User: How does an antibody grip a surface that mixes histidines and charged side chains with glycine-rich loops, which offer little but backbone, and a few hydrophobic residues? My target is a Mycobacterium tyrosine-type recombinase/integrase, possibly one domain of it, and my binder is an antibody Fv.

Target: YPKQPPRPAGDDVWQAALAKADRRIELMIRLAGEAGLRRAEAAQAHTGDLMDGGLLLVHGKGGKRRIVPISDYLAALIRDTPHGYLFPNGTGGHLTAEHVGKLVSRALPGDAT

Starting design: VH: EVKLQESGGGLVQPGGSLKLSCATSGFTFSYYEMYWVRQTPEKRLEWVAYINPDGDQKYYPDTVKGRFTISRDNAKNTLYLQMSRLKSEDTAMYYCARGEGTFGMDYWGQGTTVTVSS VL: DIVLTQSPSSLSASLGDTITITCHASQNIWIFVSWYQQKPGNIPKLLIYKASNLQTGVPSRFSGSGSGTGFTLTISSLQPEDIATYYCQQDFDYPSTFGGGTKLEIK

Structure prediction before any mutation:
């Protein structure tokens, strides 16, 4: 399972982490926290998965897919991303689920520092 | 120019094995998802394998799962299909095809024929 | 598995006609349908992706529409080179599946 959703008492800390995150880390955090993607699902995310009406195609376990609603802000972040995987590995693929998990974990306060 | 060329088809007895290859050129192979699609003698199209750019995600329909293995060698720009325990219903023209997510399969090879005699 | 039912299975039409081919999905697949053309003796060629997007190099007389479970390929101003079998494909969920095809003949 991806990271736990933000706690109400941590809203200011959550927003501060997002304000300091680069675009890639912000996308990861929002896909996990706002859209509910698991780390493996976020790692596979592709600009072509964005649909009209604020919907995102999610690539789940075993090739099973689902459609999730996303915020206008997250949709705009995806639209501004160069065509391809949201998190490219530089050789044509995407970052591993473990790598995405580590990046997100290090960016969120209270669990690892 | 984008090119895909299959090879390795032929006549094989039931229970036999065959390895298909798909040589590619004219594009950055490692950036694309790749597929094997077969066309039966009745002209039905059937998807038989998927592999992502890194080669660590592979999917198959139940009709071939456990018998077929898709693989790729990004250094050689080549896609493979290892077929085992072949059955007469596997007789078809086998195509490799390039894809990107849900943008369809935009380039197809010429196909290689596999005939499984019963 | 998601079943795609194409209609009609075959069609005979005159040059210059406008024809439609339908593809019905057994469940909601949103817009994730592609259409392919296979001329006699040739390999399949992508025409339309995501229900309505025309692939580069495909003549504008081809168009696609639909969402949910019902999809249509329309060919206007039929030309002799449009003699082919047309297939729809869903790419919403694995296993990806194809329709049974529609064979188009020109009188």
């Amino acid at each position: 399972y991806p990271k736990q959703p933000p706690r109400p008492a941590g809203d200011d800390v959550w927003q501060a982490a997002l304000a300091k995150a680069d675009r890639r880390i912000e996308l990861m955090i929002r896909l996990a926290g706002e859209a509910g993607l698991r780390r493996a699902e976020a790692a596979q995310a592709h600009t072509g998965d964005l649909m009209d009406g604020g919907l995102l195609l999610v690539h789940g376990k075993g090739g099973k897919r689902r459609i999730v609603p996303i915020s206008d802000y997250l949709a705009a972040l995806i639209r501004d991303t160069p065509h391809g995987y949201l998190f490219p590995n530089g050789t044509g693929g995407h970052l591993t689920a473990e790598h995405v998990g580590k990046l997100v974990s290090r960016a969120l306060p209270g669990d690892a520092t | 120019e984008v090119k895909l060329q299959e090879s390795g088809g032929g006549l094989v007895q039931p229970g036999g094995s065959l390895k298909l290859s798909c040589a590619t050129s004219g594009f950055t192979f490692s950036y694309y998802e790749m597929y094997w699609v077969r066309q039966t003698p009745e002209k039905r199209l059937e998807w038989v394998a998927y592999i992502n750019p890194d080669g660590d995600q592979k999917y198959y329909p139940d009709t071939v799962k456990g018998r077929f293995t898709i693989s790729r060698d990004n250094a050689k720009n080549t896609l493979y299909l290892q077929m085992s325990r072949l059955k007469s219903e596997d007789t078809a023209m086998y195509y490799c095809a390039r894809g990107e997510g849900t943008f369809g399969m935009d380039y197809w090879g010429q196909g290689t024929t596999v005939t499984v005699s019963s | 598995d998601i079943v795609l039912t194409q209609s009609p299975s075959s069609l005979s039409a005159s040059l210059g006609d406008t024809i439609t081919i339908t593809c019905h999905a057994s469940q909601n697949i949103w817009i994730f349908v592609s259409w392919y053309q296979q001329k006699p003796g040739n390999i399949p060629k992508l025409l339309i992706y995501k229900a309505s997007n025309l692939q580069t190099g495909v003549p504008s007389r081809f168009s696609g529409s639909g969402s949910g479970t019902g999809f249509t390929l329309t060919i206007s101003s039929l030309q002799p080179e449009d003699i082919a079998t047309y297939y729809c494909q869903q790419d919403f969920d694995y296993p990806s599946t194809f329709g049974g095809g529609t064979k188009l003949e020109i009188k």

Advisor: It has to replace the hydrogen bonds that buried polar groups lose to water, while fitting closely against the nonpolar parts. All structures and outcomes here are computed predictions about the interface, not measurements. HC and LC mark the antibody's heavy and light chains, each numbered sequentially.

User: Is the combination of HC Y31P, D54E and E100Y with LC D93W deleterious to binding?

Advisor: Yes, it is predicted to be severely deleterious. In the starting design, HC Tyr31 rests on target Thr91 and Gly92, HC Asp54 hydrogen-bonds to target Asn89, HC Glu100 bonds to target His46 and His83, and LC Asp93 forms a salt bridge with target Lys64. The variant cannot be placed reliably, and no single substitution can be blamed. The starting design remains the incumbent, the best so far.

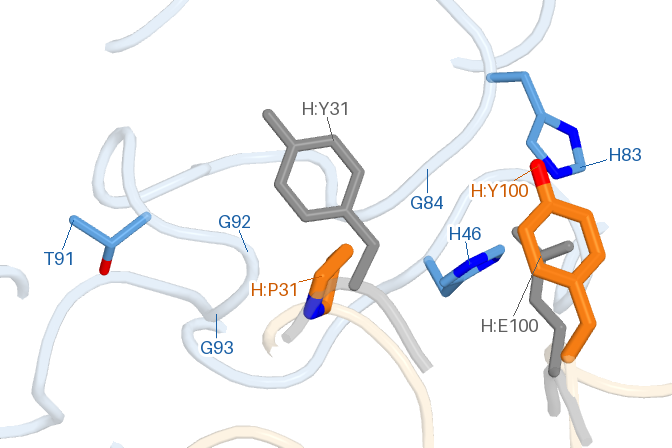
HC E100Y and Y31P laid onto the earlier pose near target His46, His83, Thr91 and Gly92, with old side chains gray, new ones orange and target residues blue. In every panel, a dashed line is a polar contact in that particular model; the text goes by what most predictions agree on, which may be fewer bonds.

User: Are HC Q57L and F103Y together harmful or helpful?

Advisor: Helpful, according to the prediction. HC Leu57 still touches target Gln44 but gives up the glutamine's hydrogen bond to it. HC Tyr103 lies against target Gly48 and His83, as the phenylalanine does. These contacts do not explain the gain, and both substitutions enter the incumbent without separate credit.

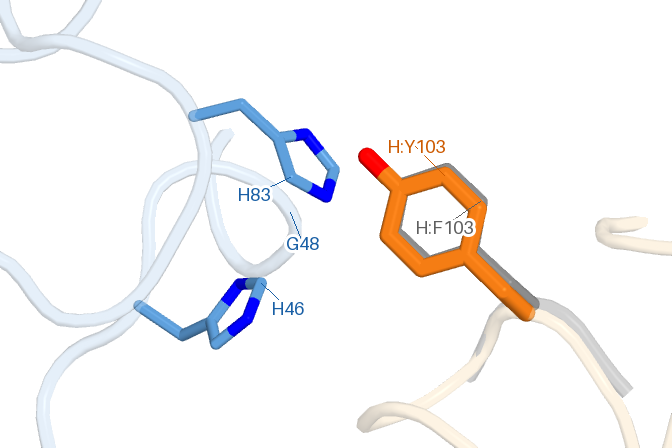
HC F103Y beside target His46, Gly48 and His83.

User: What does HC Y59M do to binding?

Advisor: It weakens predicted binding. HC Tyr59 covers target Gly62 and Gly63, whereas methionine only grazes Gly63. HC Leu57 also loses target Gln44, and LC Asp93 loses its bond to the backbone of target Arg65. A flat ring probably suits this exposed glycine backbone better than a flexible chain. The tyrosine stays.

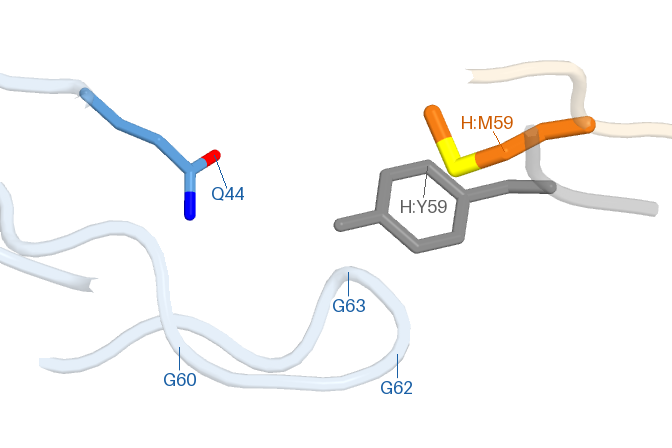
HC Y59M near target Gly60, Gly62 and Gly63.

User: Is the HC E100H variant predicted to be the better binder?

Advisor: No, it is predicted to be far worse and is set aside. HC Glu100 hydrogen-bonds to target His46 and His83, while the variant has no dependable bound arrangement. A carboxylate can accept bonds from both rings, a role that a largely neutral histidine may be unable to fill.

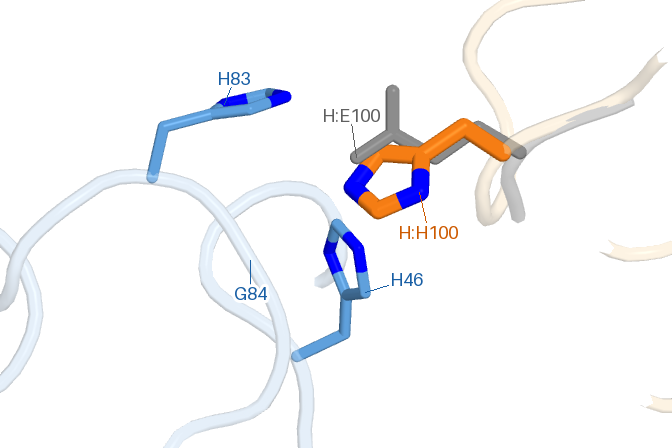
HC E100H with target His46, His83 and Gly84.

User: Does HC Y103W reduce binding to the target?

Advisor: Yes, it reduces modelled binding. Tryptophan meets target Gly48 and His83 just as tyrosine does, but HC Glu100 loses its hydrogen bond to target His46. The larger ring may disturb that neighbouring interaction, and the incumbent keeps tyrosine.

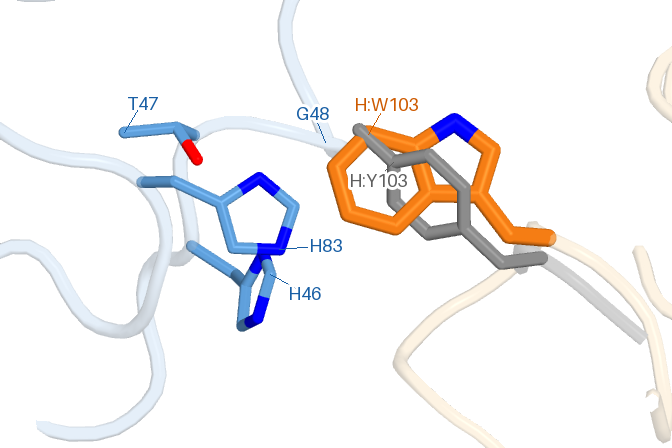
HC Y103W beside target His46, Gly48 and His83.

User: Is HC E100L deleterious to binding?

Advisor: Yes, it is expected to be highly deleterious. Leucine's side chain cannot make the glutamate's hydrogen bonds to target His46 and His83, and no trustworthy complex emerges. With histidine also failing, the carboxylate itself seems to matter. HC Glu100 is retained.

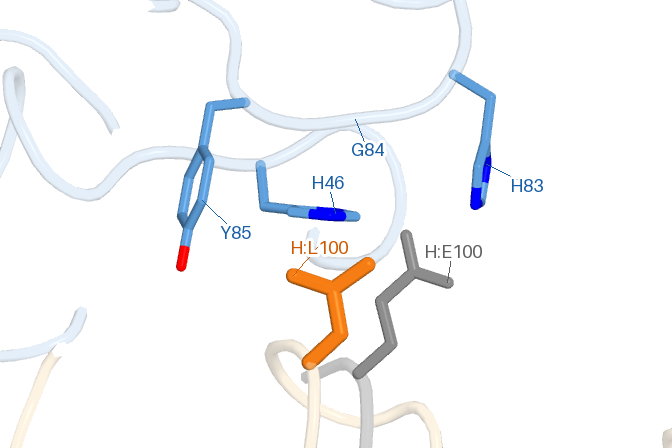
HC E100L near target His46, His83 and Tyr85.

User: Is LC F32V harmful or helpful?

Advisor: Very harmful, the prediction suggests. LC Phe32 sits against target Met51 and Leu57, while the valine design's placement is uncertain. Valine is also hydrophobic but is probably too short to reach that patch. The incumbent stands.

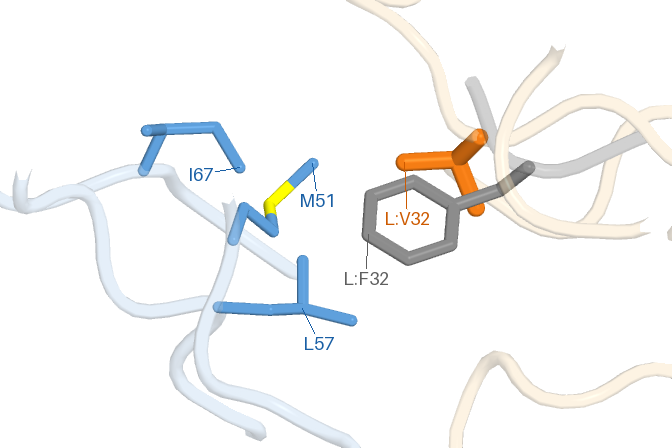
LC F32V with target Met51, Leu57 and Ile67.

User: What does HC Y103K do to binding?

Advisor: It greatly weakens predicted binding and is dropped. The ring of HC Tyr103 leans on target Gly48 and His83, and with lysine the antibody finds no convincing position. Losing a flat surface, adding a positive charge beside histidines, or both could be responsible.

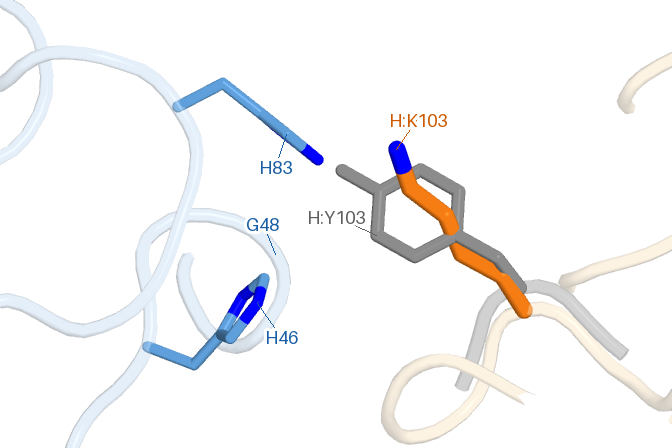
HC Y103K near target His46, Gly48 and His83.

User: Is the HC G101N variant predicted to be the better binder?

Advisor: Yes, predicted better. HC Gly101 has no consistent contact with the target, whereas asparagine nestles against target His46 and Gly48 and hydrogen-bonds to Asp49. A small amide appears to fill unused space while offering a donor to that carboxylate. This design becomes the incumbent.

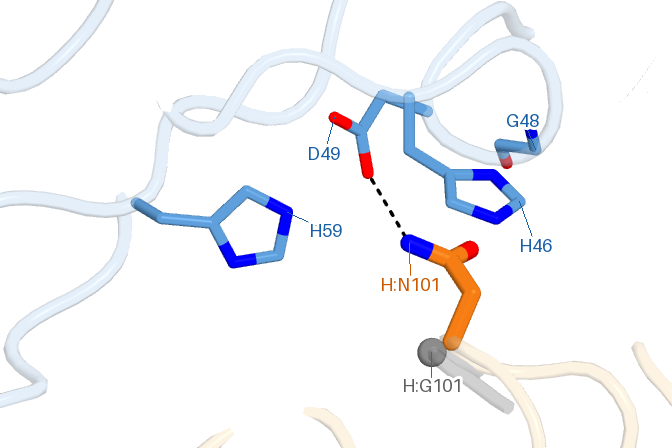
HC G101N among target His46, Gly48, Asp49 and His59.

User: Does HC S30T reduce binding to the target?

Advisor: No, computed binding holds. HC Ser30 only brushes target Thr91 and Gly92, and threonine hydrogen-bonds to the Thr91 backbone. That bond brings no clear benefit, perhaps because it merely replaces one to water. The incumbent keeps serine.

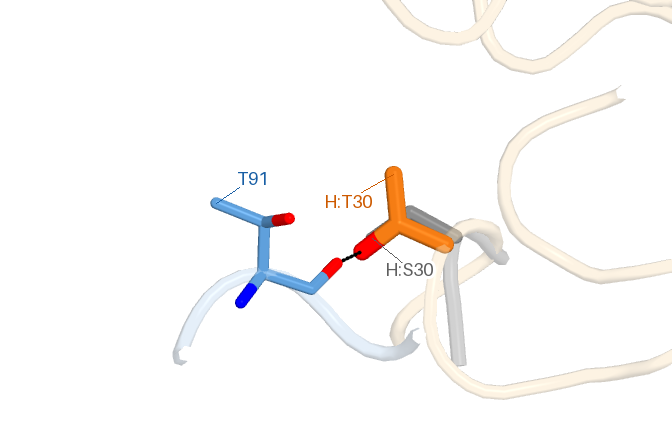
HC S30T beside target Thr91.

User: Is combining HC L57Q, N101R and Y103F with LC Y94K deleterious to binding?

Advisor: Yes, strongly so in the prediction. HC Gln57 skims target Gln44, which leucine no longer steadily touches, and HC Phe103 keeps the tyrosine's contacts. HC Arg101 replaces the hydrogen bond to target Asp49 with a salt bridge and reaches target His59 and the Gln44 backbone. LC Lys94 still contacts target Gly63 and adds backbone hydrogen bonds, but brings its positive charge near target Arg65. HC Asp54 also loses its bond to target Asn89. Repulsion may contribute, though the substitutions cannot be separated, and none is kept.

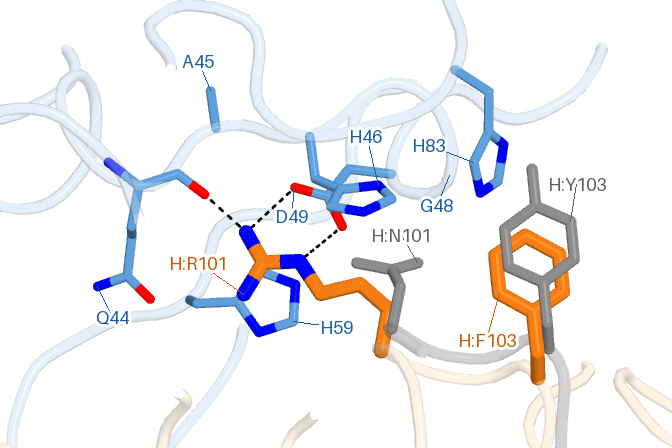
HC N101R and Y103F with target Gln44, His46, Gly48, Asp49, His59 and His83.

User: Is HC L57R harmful or helpful?

Advisor: Helpful, going by the model. Where leucine makes no lasting contact, HC Arg57 lies along target Gln44 and hydrogen-bonds to it and to target His94. Its length and donor-rich tip probably suit these polar partners. The substitution joins the incumbent.

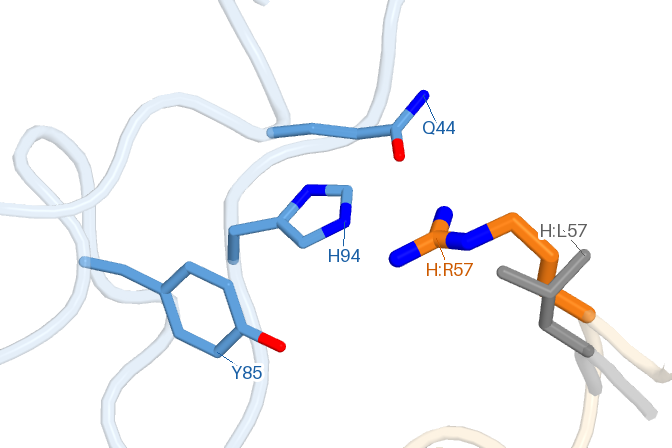
HC L57R near target Gln44, Tyr85 and His94.

User: What does HC E33D do to binding?

Advisor: Nothing notable; predicted binding holds steady. Either acid makes only glancing contact with target Tyr85, so the shortening seems to matter little. LC Trp30 loses contact with target Leu55 at no evident cost. The incumbent is unchanged.

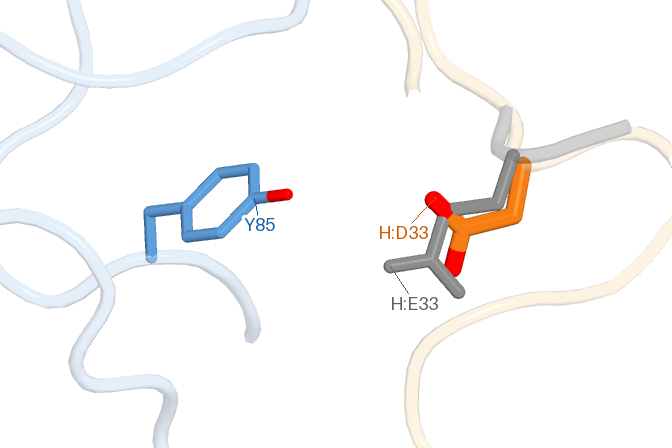
HC E33D beside target Tyr85.

User: Is the design with HC S30N, E33D and D54N plus LC F92W predicted to be the better binder?

Advisor: Yes, predicted better. HC Asn30 keeps the bond to the target Thr91 backbone that serine makes in the incumbent and adds contact with Gly92. HC Asp33 only brushes target Gln44 and Tyr85. HC Asn54 trades the bond to target Asn89 for bonds to the backbone and side chain of His94. LC Trp92 covers target Leu57, Arg65 and Ile67, like phenylalanine, and extends to Arg66.

Meanwhile, HC Pro53 leaves target Gly92, and HC Tyr31 moves from target Thr91 and Gly92 to Gly84 and Tyr85, hydrogen-bonding to His46. The gain belongs to the whole set, which passes into the incumbent.

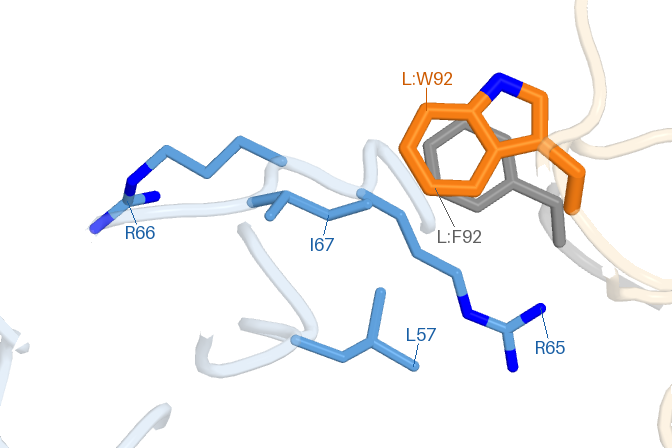
LC F92W with target Leu57, Arg65, Arg66 and Ile67.

User: Does HC Y31I reduce binding to the target?

Advisor: Yes, it reduces predicted binding. HC Tyr31 bonds to target His46, rests on Gly84 and Tyr85, and bonds to Tyr85 through its own backbone. Isoleucine contacts only target Gly92, presumably lacking the reach and hydroxyl for the tyrosine's role. The tyrosine stays.

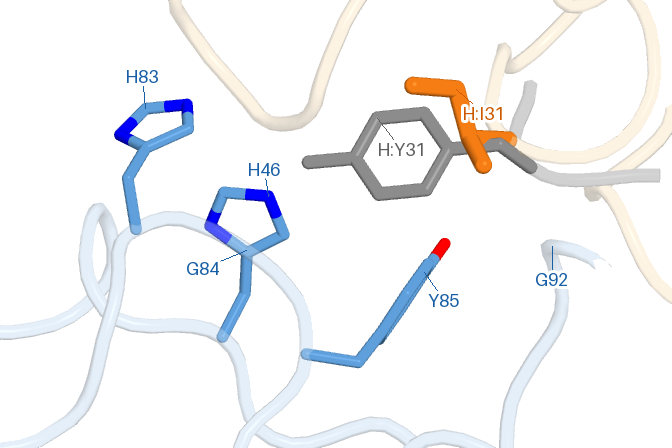
HC Y31I near target His46, Gly84, Tyr85 and Gly92.

User: Are HC N52Y and Y59N together deleterious to binding?

Advisor: Yes, the computed loss is large, and neither is kept. HC Asn52 hydrogen-bonds to target Gln44, while HC Tyr59 lies over target Gly62 and Gly63 and bonds to the Gly63 backbone. The variant's binding geometry is unresolved, so crowding at the first position and lost ring contact at the second are only possibilities.

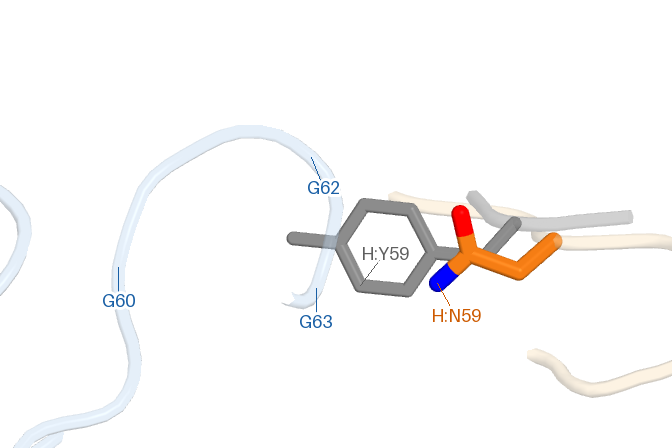
HC Y59N beside target Gly60, Gly62 and Gly63.

User: Is HC T28I with HC D33R harmful or helpful?

Advisor: Very harmful, by prediction. HC Thr28 sits against target Gly92, while isoleucine only skims Thr91 and Gly92. HC Arg33 replaces a lightly contacting acid with a positive charge near target Arg65. HC Asn54 also loses its packing against target His94, and HC Arg57 its bond to target Gln44. Repulsion is plausible, but its share is unknown. The incumbent stands.

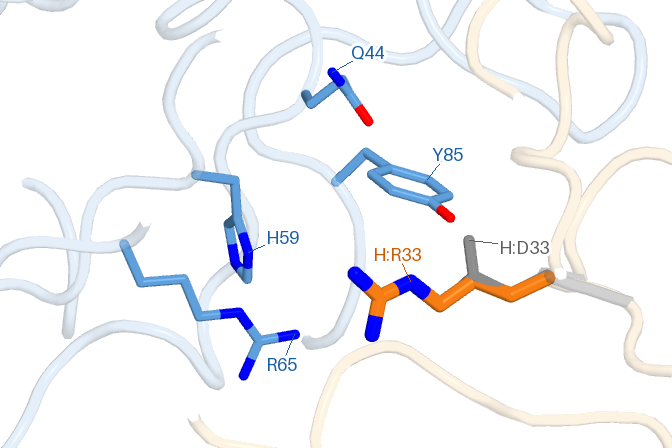
HC D33R with target Gln44, His59, Arg65 and Tyr85.

User: What does HC Y103A do to binding?

Advisor: It weakens modelled binding and is not adopted. Alanine loses the tyrosine's contacts with target Gly48 and His83, and HC Arg57 loses bonds it makes in the incumbent to the backbone of target His59 and Gly60. The ring may therefore help seat the wider interface.

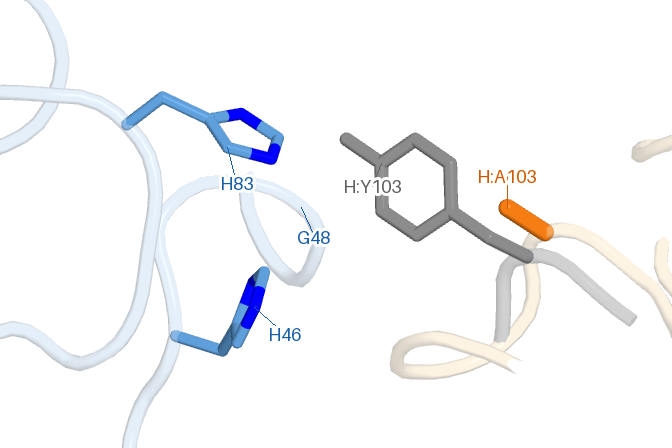
HC Y103A near target His46, Gly48 and His83.

User: Which design is best overall?

Advisor: It is the incumbent carrying HC S30N, E33D, D54N, Q57R, G101N and F103Y with LC F92W. It is predicted to bind far better than the starting design, and its interface is modelled with confidence.

Final design: VH: EVKLQESGGGLVQPGGSLKLSCATSGFTFNYYDMYWVRQTPEKRLEWVAYINPNGDRKYYPDTVKGRFTISRDNAKNTLYLQMSRLKSEDTAMYYCARGENTYGMDYWGQGTTVTVSS VL: DIVLTQSPSSLSASLGDTITITCHASQNIWIFVSWYQQKPGNIPKLLIYKASNLQTGVPSRFSGSGSGTGFTLTISSLQPEDIATYYCQQDWDYPSTFGGGTKLEIK

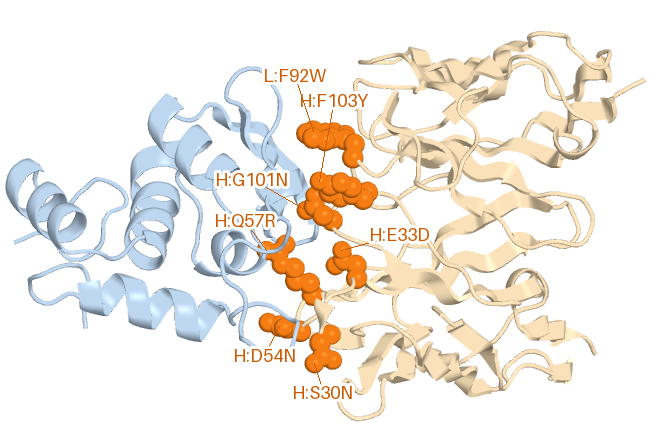
The whole final complex, with the target pale blue, the binder pale orange and side chains that differ from the start as orange spheres.

User: What does this target want from a binder?

Advisor: The predictions favor a carboxylate at HC 100 to bridge target His46 and His83, a small amide at HC 101 facing target Asp49, and a single aromatic ring at HC 103 against target Gly48 and His83. They also favor a long hydrogen-bond donor at HC 57, where arginine ends up bonding to target Gln44 and the backbone of Ala40, His59 and Gly60.

Around these, they favor aromatics: HC Tyr31 by target His46 and Tyr85, HC Tyr59 over target Gly62 and Gly63, and LC Phe32 on target Met51 and Leu57. HC Asn30, HC Asn54 and LC Trp92 are supported only as part of a group.

The predictions argue against replacing HC Glu100, exchanging those rings for nonaromatic side chains, or enlarging HC 103 to tryptophan. Positive charge near target Arg65 also looks best avoided, though that evidence comes only from designs with several substitutions.